Designing a nanobody against a fungal ACB domain

The target, an ACB domain-containing protein from Dothideomycetes: MAPSAEFTKAADDSKKLKQKPNNDELLELYALYKIGNGEDISKVSKPGMFDLTGKAKYNAWQKEVEAGTSAADAQKKYVAKVKELQSKYGSN

The starting nanobody: EVQLVESGGGLVQPGGSLRLSCAASGRGFIYLDTAWFRQAPGQEREFVAGIVWLGGKELYADSVRGRFTNSRDNSKNTLYLQMNSLRAEDTAVYYCAAGERGIRNGRPIMENFEYWGQGTLVTVSS

Predicted structure:
């Protein structure tokens, strides 16, 4: 799935928040970004038991995949989430 | 696909300072762990400093702790390595690197850094 202009802009805007989102917000953005770009989680090895940050990223991505989120839907959700974070944290 | 380009290397006297930059391009960069590595002549590439993307924890090799500071400016897609109190032993080609799971449980895993810059030479000589 080719990224939409809105999705591309949202990715750029997510770097311009006045405050850093918390880890859960970052992981939500990450999961939607991977799916929105059409990345296939089956091609990524599962992280090991002690790779805590890798597990967090993989689990967030897997949860969104299991929810049935399509690439097109993930792009829309990503845009919406970035707008939510802009309202919450302010933009530069 | 992420592209990394280092700059800021040069010749400096012992005790001096340099600031290295690493300009990144590509949308996937913003969700990757990042690190600086260096390679002296005849030596294996070694970890210098890094930042875990999730949480932003900074890591430093013991040999540079207290002298080097690494940082990441997401709005400019740029990594920095501020090198102070430089010593002859710091002479090396410095590389920036990024990877999906490059830093695991506080340890850099070189094989997990998918993207590498071309390197910038730092020479510390009297």
């Amino acid at each position: 799935m080719a990224p939409s202009a809105e999705f591309t802009k949202a990715a750029d805007d997510s770097k311009k928040l006045k405050q850093k989102p918390n880890n859960d917000e970052l992981l939500e953005l990450y999961a939607l970004y991977k799916i929105g770009n059409g990345e296939d989680i089956s091609k990524v090895s599962k992280p090991g038991m002690f790779d805590l940050t890798g597990k967090a990223k993989y689990n967030a991505w897997q949860k969104e995949v299991e929810a049935g989120t399509s690439a097109a839907d993930a792009q829309k959700k990503y845009v919406a989430k970035v707008k939510e974070l802009q309202s919450k944290y302010g933009s530069n | 696909e992420v592209q990394l380009v280092e700059s800021g290397g040069g010749l400096v006297q012992p005790g001096g300072s340099l600031r290295l930059s690493c300009a990144a391009s590509g949308r996937g960069f913003i969700y990757l762990d990042t690190a600086w590595f260096r390679q002296a002549p005849g030596q294996e590439r070694e970890f210098v400093a890094g930042i875990v993307w999730l949480g932003g924890k900074e890591l430093y090799a013991d040999s540079v702790r207290g002298r080097f500071t690494n940082s990441r400016d997401n709005s400019k897609n740029t990594l920095y390595l501020q090198m102070n109190s430089l010593r002859a032993e710091d002479t090396a080609v410095y590389y920036c690197a990024a990877g999906e799971r490059g830093i695991r449980n506080g340890r850099p895993i070189m094989e997990n850094f998918e993207y590498w810059g071309q390197g910038t030479l730092v020479t510390v000589s009297s």

The site is mostly helical. Binder CDR1 lies against target Lys15, Leu29, Tyr30 and Tyr33, CDR2 against Leu26, Leu27 and Thr53, and CDR3 against Lys34, Lys57 and the loop around Asp51. Numbering is sequential along each chain, with no antibody scheme. All structures and binding outcomes here are predictions, unsupported by measured affinities. Each design makes substitutions in the parent sequence, the best binder so far.

What happens with isoleucine 30 to alanine, tyrosine 31 to asparagine and arginine 101 to alanine?

Prediction: The design is far less likely to bind, by the model, and finds no reliable placement. Smaller side chains plausibly sacrifice Ile30's packing on target Lys15, Tyr31's fit among target Leu29, Tyr30 and Tyr33, and Arg101's salt bridge to target Asp51.

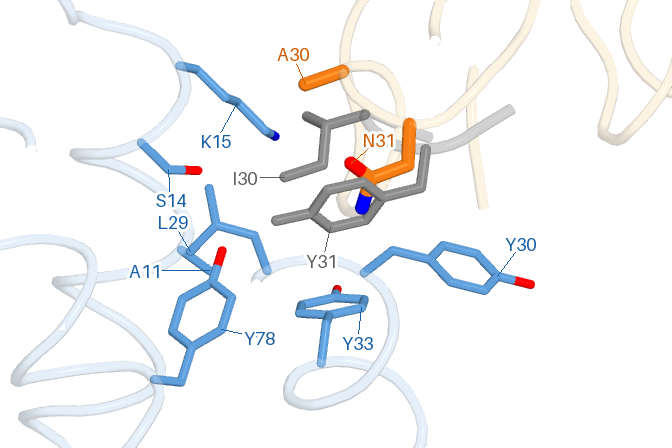
Tyrosine 31 to asparagine and isoleucine 30 to alanine (old side chains gray, new orange), with target Lys15, Tyr30 and Tyr33 in blue. Throughout, dashed lines are the polar contacts of just the one model drawn; a bond that most other predictions lack is treated as absent in the text.

How about glutamate 100 to aspartate, arginine 101 to lysine and asparagine 105 to glutamate?

Prediction: The modelled interaction gets much weaker. Asp100 keeps the salt bridges to target Lys34 and Lys57 but loses target Tyr30. Lys101 gives up target Pro47, Gly54 and Asp51, while Glu105 lies against that aspartate, possibly repelling it.

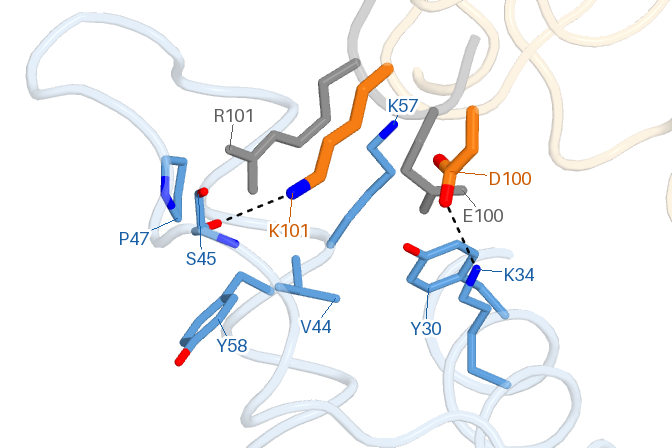
Glutamate 100 to aspartate and arginine 101 to lysine, with target Lys34, Ser45 and Lys57.

What follows from glycine 28 to tryptophan, tryptophan 53 to aspartate and arginine 104 to histidine?

Prediction: The set is computed to be very unfavorable, leaving the binding position uncertain. Aspartate may poorly replace a ring that rested on target Leu26, Tyr30 and Lys57.

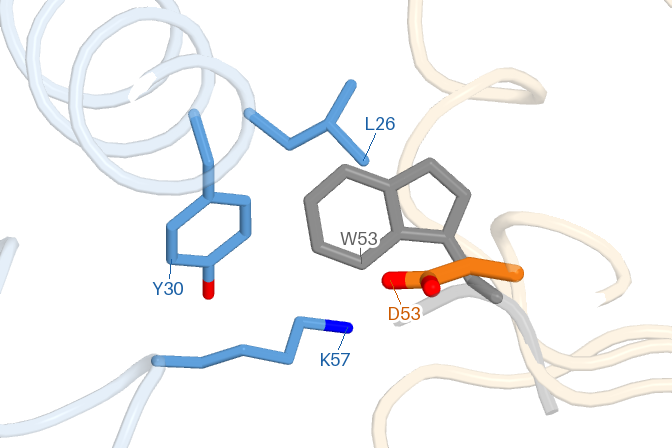
Tryptophan 53 to aspartate, overlaid on the parent pose, with target Leu26, Tyr30 and Lys57.

What about isoleucine 30 to methionine, leucine 54 to asparagine and glycine 56 to glutamate?

Prediction: This design is inferior by the score. Met30 only grazes target Lys15. Asn54 hydrogen-bonds to target Lys20 and Asn23, which apparently does not repay leucine's lost packing on target Leu27 and Thr53.

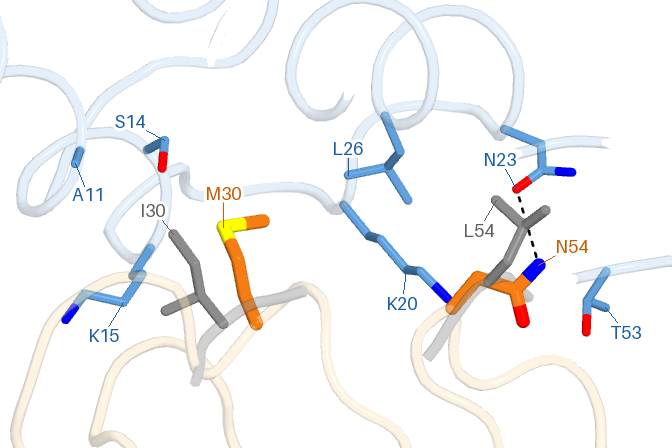
Leucine 54 to asparagine and isoleucine 30 to methionine, with target Lys15, Asn23 and Thr53.

How do valine 52 to tyrosine, arginine 101 to serine and arginine 104 to lysine fare?

Prediction: The modelled interaction gets weaker. Tyr52 and Lys104 keep their predecessors' contacts. Ser101 trades arginine's reach to the target loop for a hydrogen bond to target Lys57, and binder Glu100 loses its salt bridge to that lysine.

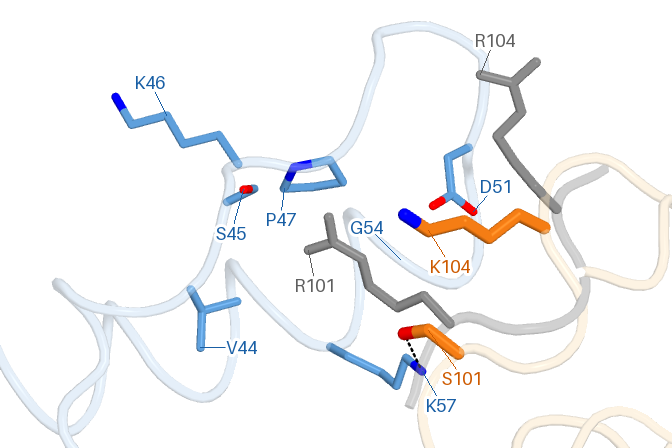
Arginine 101 to serine and arginine 104 to lysine, with target Ser45, Asp51 and Lys57.

What happens with tryptophan 53 to methionine, glutamate 100 to aspartate and glycine 102 to alanine?

Prediction: The design is more likely to bind, by the model, and becomes the parent sequence. Flexible Met53 keeps target Leu26 and Lys57 while releasing Tyr30. Asp100 holds target Tyr30, Lys34 and Lys57, so aspartate alone probably did not cause the earlier drop. Ala102 makes no lasting contact. Binder Arg27 gains target Ala11 but Arg101 loses its salt bridge, leaving the source of the gain unclear.

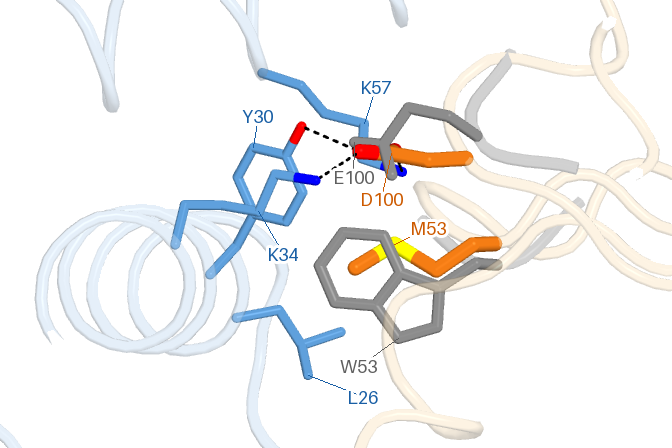
Glutamate 100 to aspartate and tryptophan 53 to methionine, with target Leu26, Tyr30, Lys34 and Lys57.

What about isoleucine 30 to glutamate, tyrosine 31 to phenylalanine and aspartate 100 to glutamine?

Prediction: The design is far inferior by the score, with no dependable pose. Phenylalanine lacks the hydroxyl that bonded to target Tyr78, and neutral glutamine cannot form salt bridges. Either could matter.

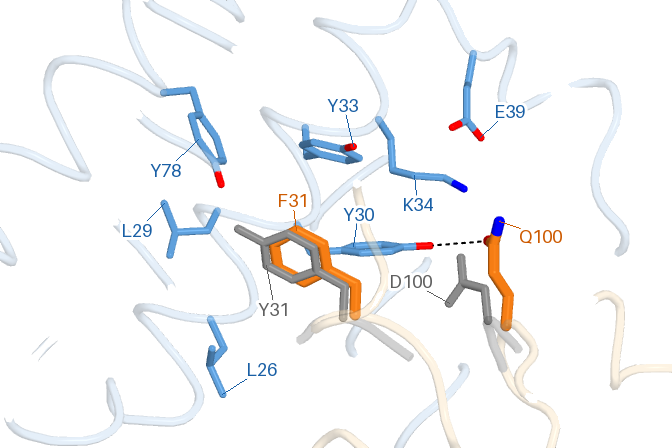
Tyrosine 31 to phenylalanine and aspartate 100 to glutamine, with target Tyr30, Lys34 and Tyr78.

What results from glycine 28 to phenylalanine, glycine 56 to threonine and aspartate 100 to asparagine?

Prediction: Binding is much less likely, by the model, and placement is uncertain. Asparagine keeps aspartate's shape without its charge, suggesting that the target lysines need an acid, though replacing the glycines may also strain the loops.

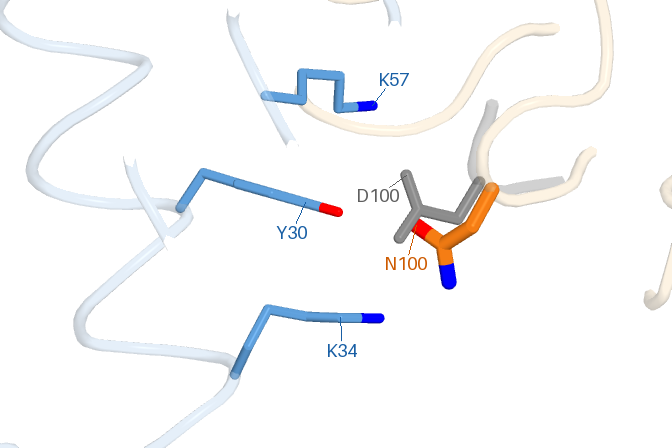
Aspartate 100 to asparagine, overlaid on the parent pose, with target Tyr30, Lys34 and Lys57.

How do glycine 28 to serine, isoleucine 30 to alanine and tyrosine 31 to leucine fare?

Prediction: These CDR1 substitutions are computed to be strongly unfavorable, and no clear pose emerges. Leucine offers target Tyr78 no hydrogen bond, and alanine probably covers less of target Ser14 and Lys15.

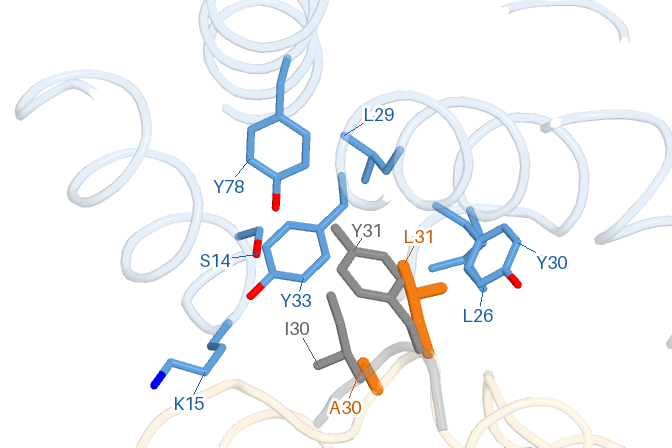
Tyrosine 31 to leucine and isoleucine 30 to alanine, overlaid on the parent pose, with target Lys15, Tyr33 and Tyr78.

What about tyrosine 31 to alanine, leucine 54 to tyrosine and glycine 56 to serine?

Prediction: The modelled interaction gets far weaker, with no trustworthy arrangement. Alanine would vacate the aromatic pocket, and a ring may fit poorly where leucine met target Leu27 and Thr53.

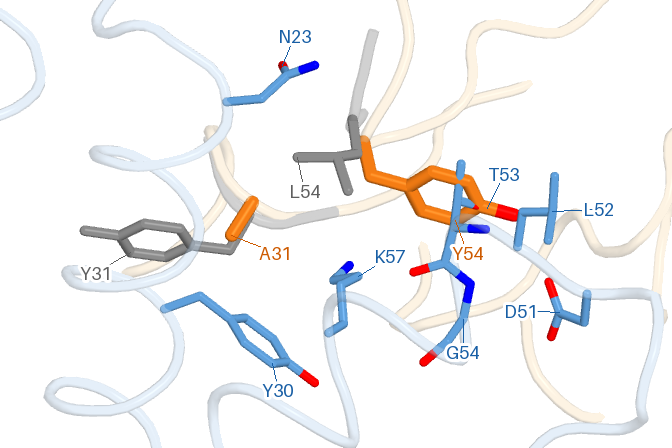
Leucine 54 to tyrosine and tyrosine 31 to alanine, overlaid on the parent pose, with target Asn23, Tyr30 and Thr53.

What follows from methionine 53 to isoleucine, leucine 54 to histidine and aspartate 100 to tyrosine?

Prediction: By the score this is greatly inferior, and its position is unresolved. Tyrosine removes the charge facing target Lys34 and Lys57, while the CDR2 substitutions may disturb packing on target Leu26 and Leu27.

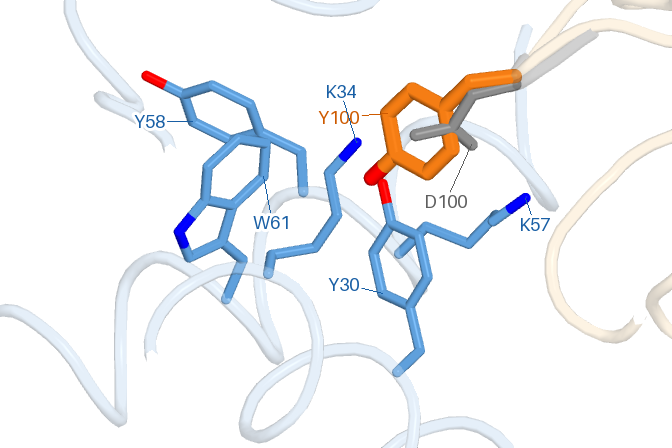
Aspartate 100 to tyrosine, overlaid on the parent pose, with target Tyr30, Lys34 and Lys57.

How about glycine 28 to alanine, tyrosine 31 to threonine and leucine 54 to histidine?

Prediction: The model finds binding far less likely and cannot place the nanobody reliably. Threonine is probably too short to reach target Tyr78, and histidine brings polarity to leucine's nonpolar contact.

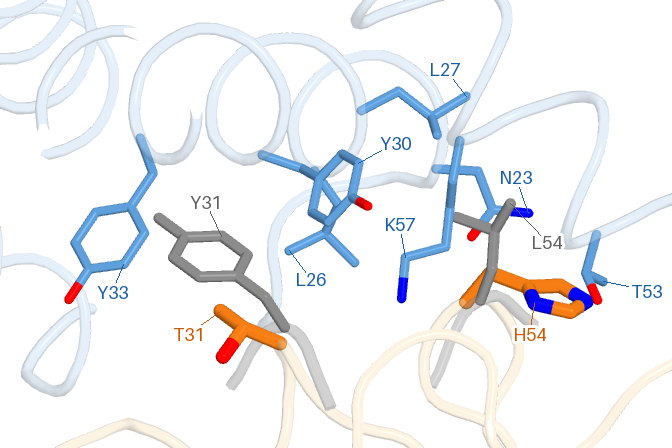
Tyrosine 31 to threonine and leucine 54 to histidine, overlaid on the parent pose, with target Leu27, Tyr30 and Tyr33.

What happens with leucine 54 to tryptophan, aspartate 100 to methionine and asparagine 105 to glycine?

Prediction: The combination is computed to be highly unfavorable, with an uncertain pose. Methionine cannot pair with the target lysines, glycine removes the side chain at target Phe50, and tryptophan may crowd target Leu27.

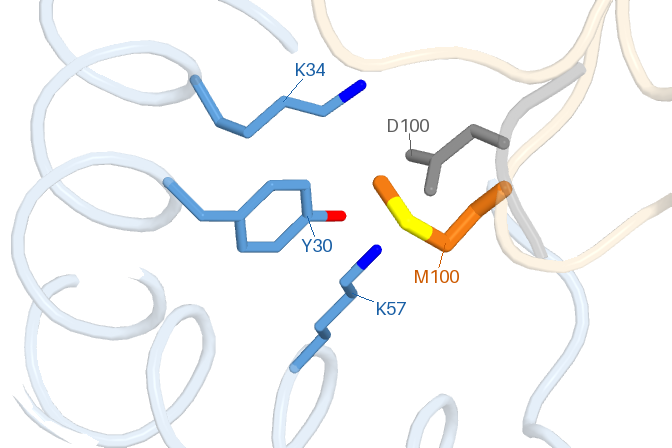
Aspartate 100 to methionine, with target Tyr30, Lys34 and Lys57.

What about glycine 28 to tyrosine, arginine 101 to asparagine and arginine 104 to tyrosine?

Prediction: The modelled interaction gets much weaker. Tyr28 gains target Tyr30, Tyr33 and Lys34, but binder Asp100 loses target Tyr30, perhaps through competition. Both arginines' hydrogen bonds to target Ser45 disappear, although Asn101 bonds to target Lys57 and Tyr104 reaches target Phe50. Added contacts need not compensate for displaced ones.

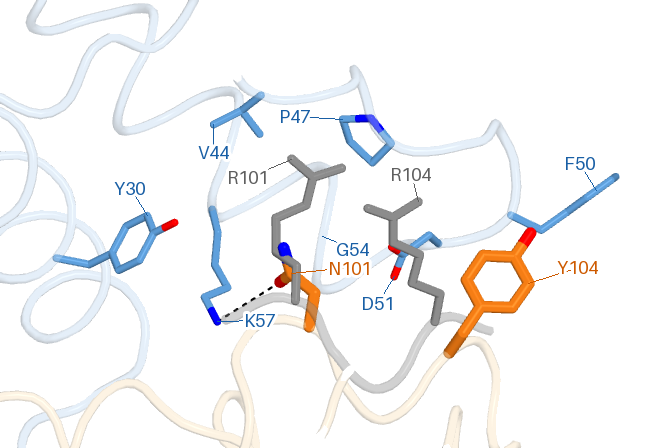
Arginine 101 to asparagine and arginine 104 to tyrosine, with target Phe50, Asp51 and Lys57.

How do isoleucine 30 to tyrosine, leucine 54 to glutamine and asparagine 105 to isoleucine fare?

Prediction: They are far inferior by the score, giving no credible pose. Binder Tyr31 and Asp100 remain, so they are apparently insufficient alone. Lost aliphatic packing on target Lys15 and Leu27 may contribute.

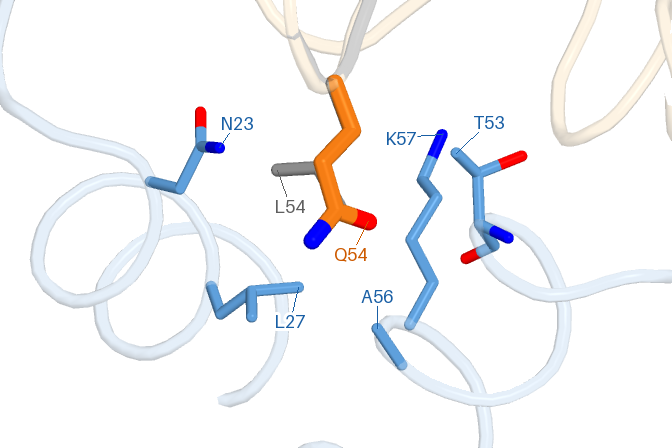
Leucine 54 to glutamine, overlaid on the parent pose, with target Asn23, Leu27 and Thr53.

What results from isoleucine 109 to arginine, methionine 110 to proline and glutamate 114 to aspartate?

Prediction: The set is computed to be favorable and is carried forward. None of these CDR3 positions steadily touches the target before or after, so contacts do not explain the gain. Proline might stiffen the loop.

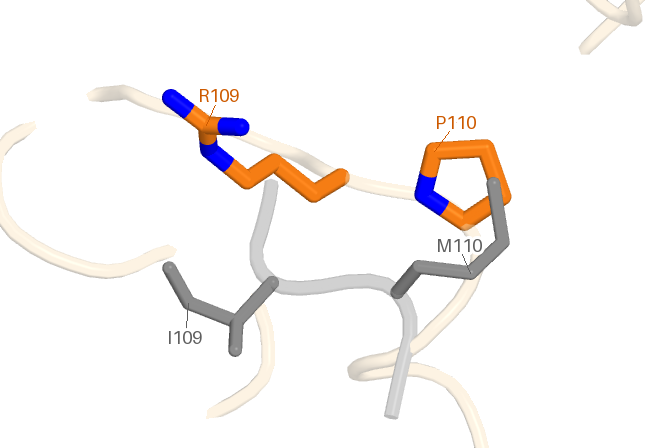
Isoleucine 109 to arginine and methionine 110 to proline, with no target residue near enough to draw.

That design is the overall best, with a confidently modelled interface and far higher predicted likelihood of binding than the start: EVQLVESGGGLVQPGGSLRLSCAASGRGFIYLDTAWFRQAPGQEREFVAGIVMLGGKELYADSVRGRFTNSRDNSKNTLYLQMNSLRAEDTAVYYCAAGDRAIRNGRPRPENFDYWGQGTLVTVSS

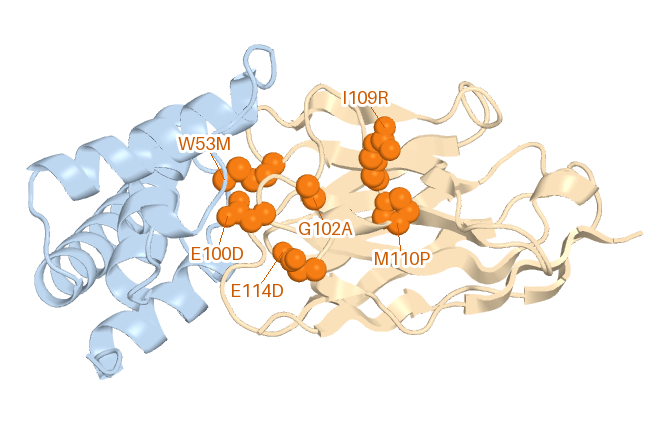
The final complex, target pale blue and binder pale orange, with side chains differing from the start as orange spheres.

No substitution is tested alone, so individual preferences are inferences. The predictions favor tyrosine at binder position 31, packed among target Leu29, Tyr30 and Tyr33 and hydrogen-bonded to Tyr78, and an acid at 100 bridging target Lys34 and Lys57. Around these they favor nonpolar side chains: Ile30 on target Lys15, Met53 on target Leu26, and Leu54 on target Leu27 and Thr53. Binder Arg101 supplies the reach to target Ser45 and Pro47. They disfavor designs that replace binder Tyr31, Arg101 or Gly28, neutralize position 100, or put polar or aromatic residues at 54.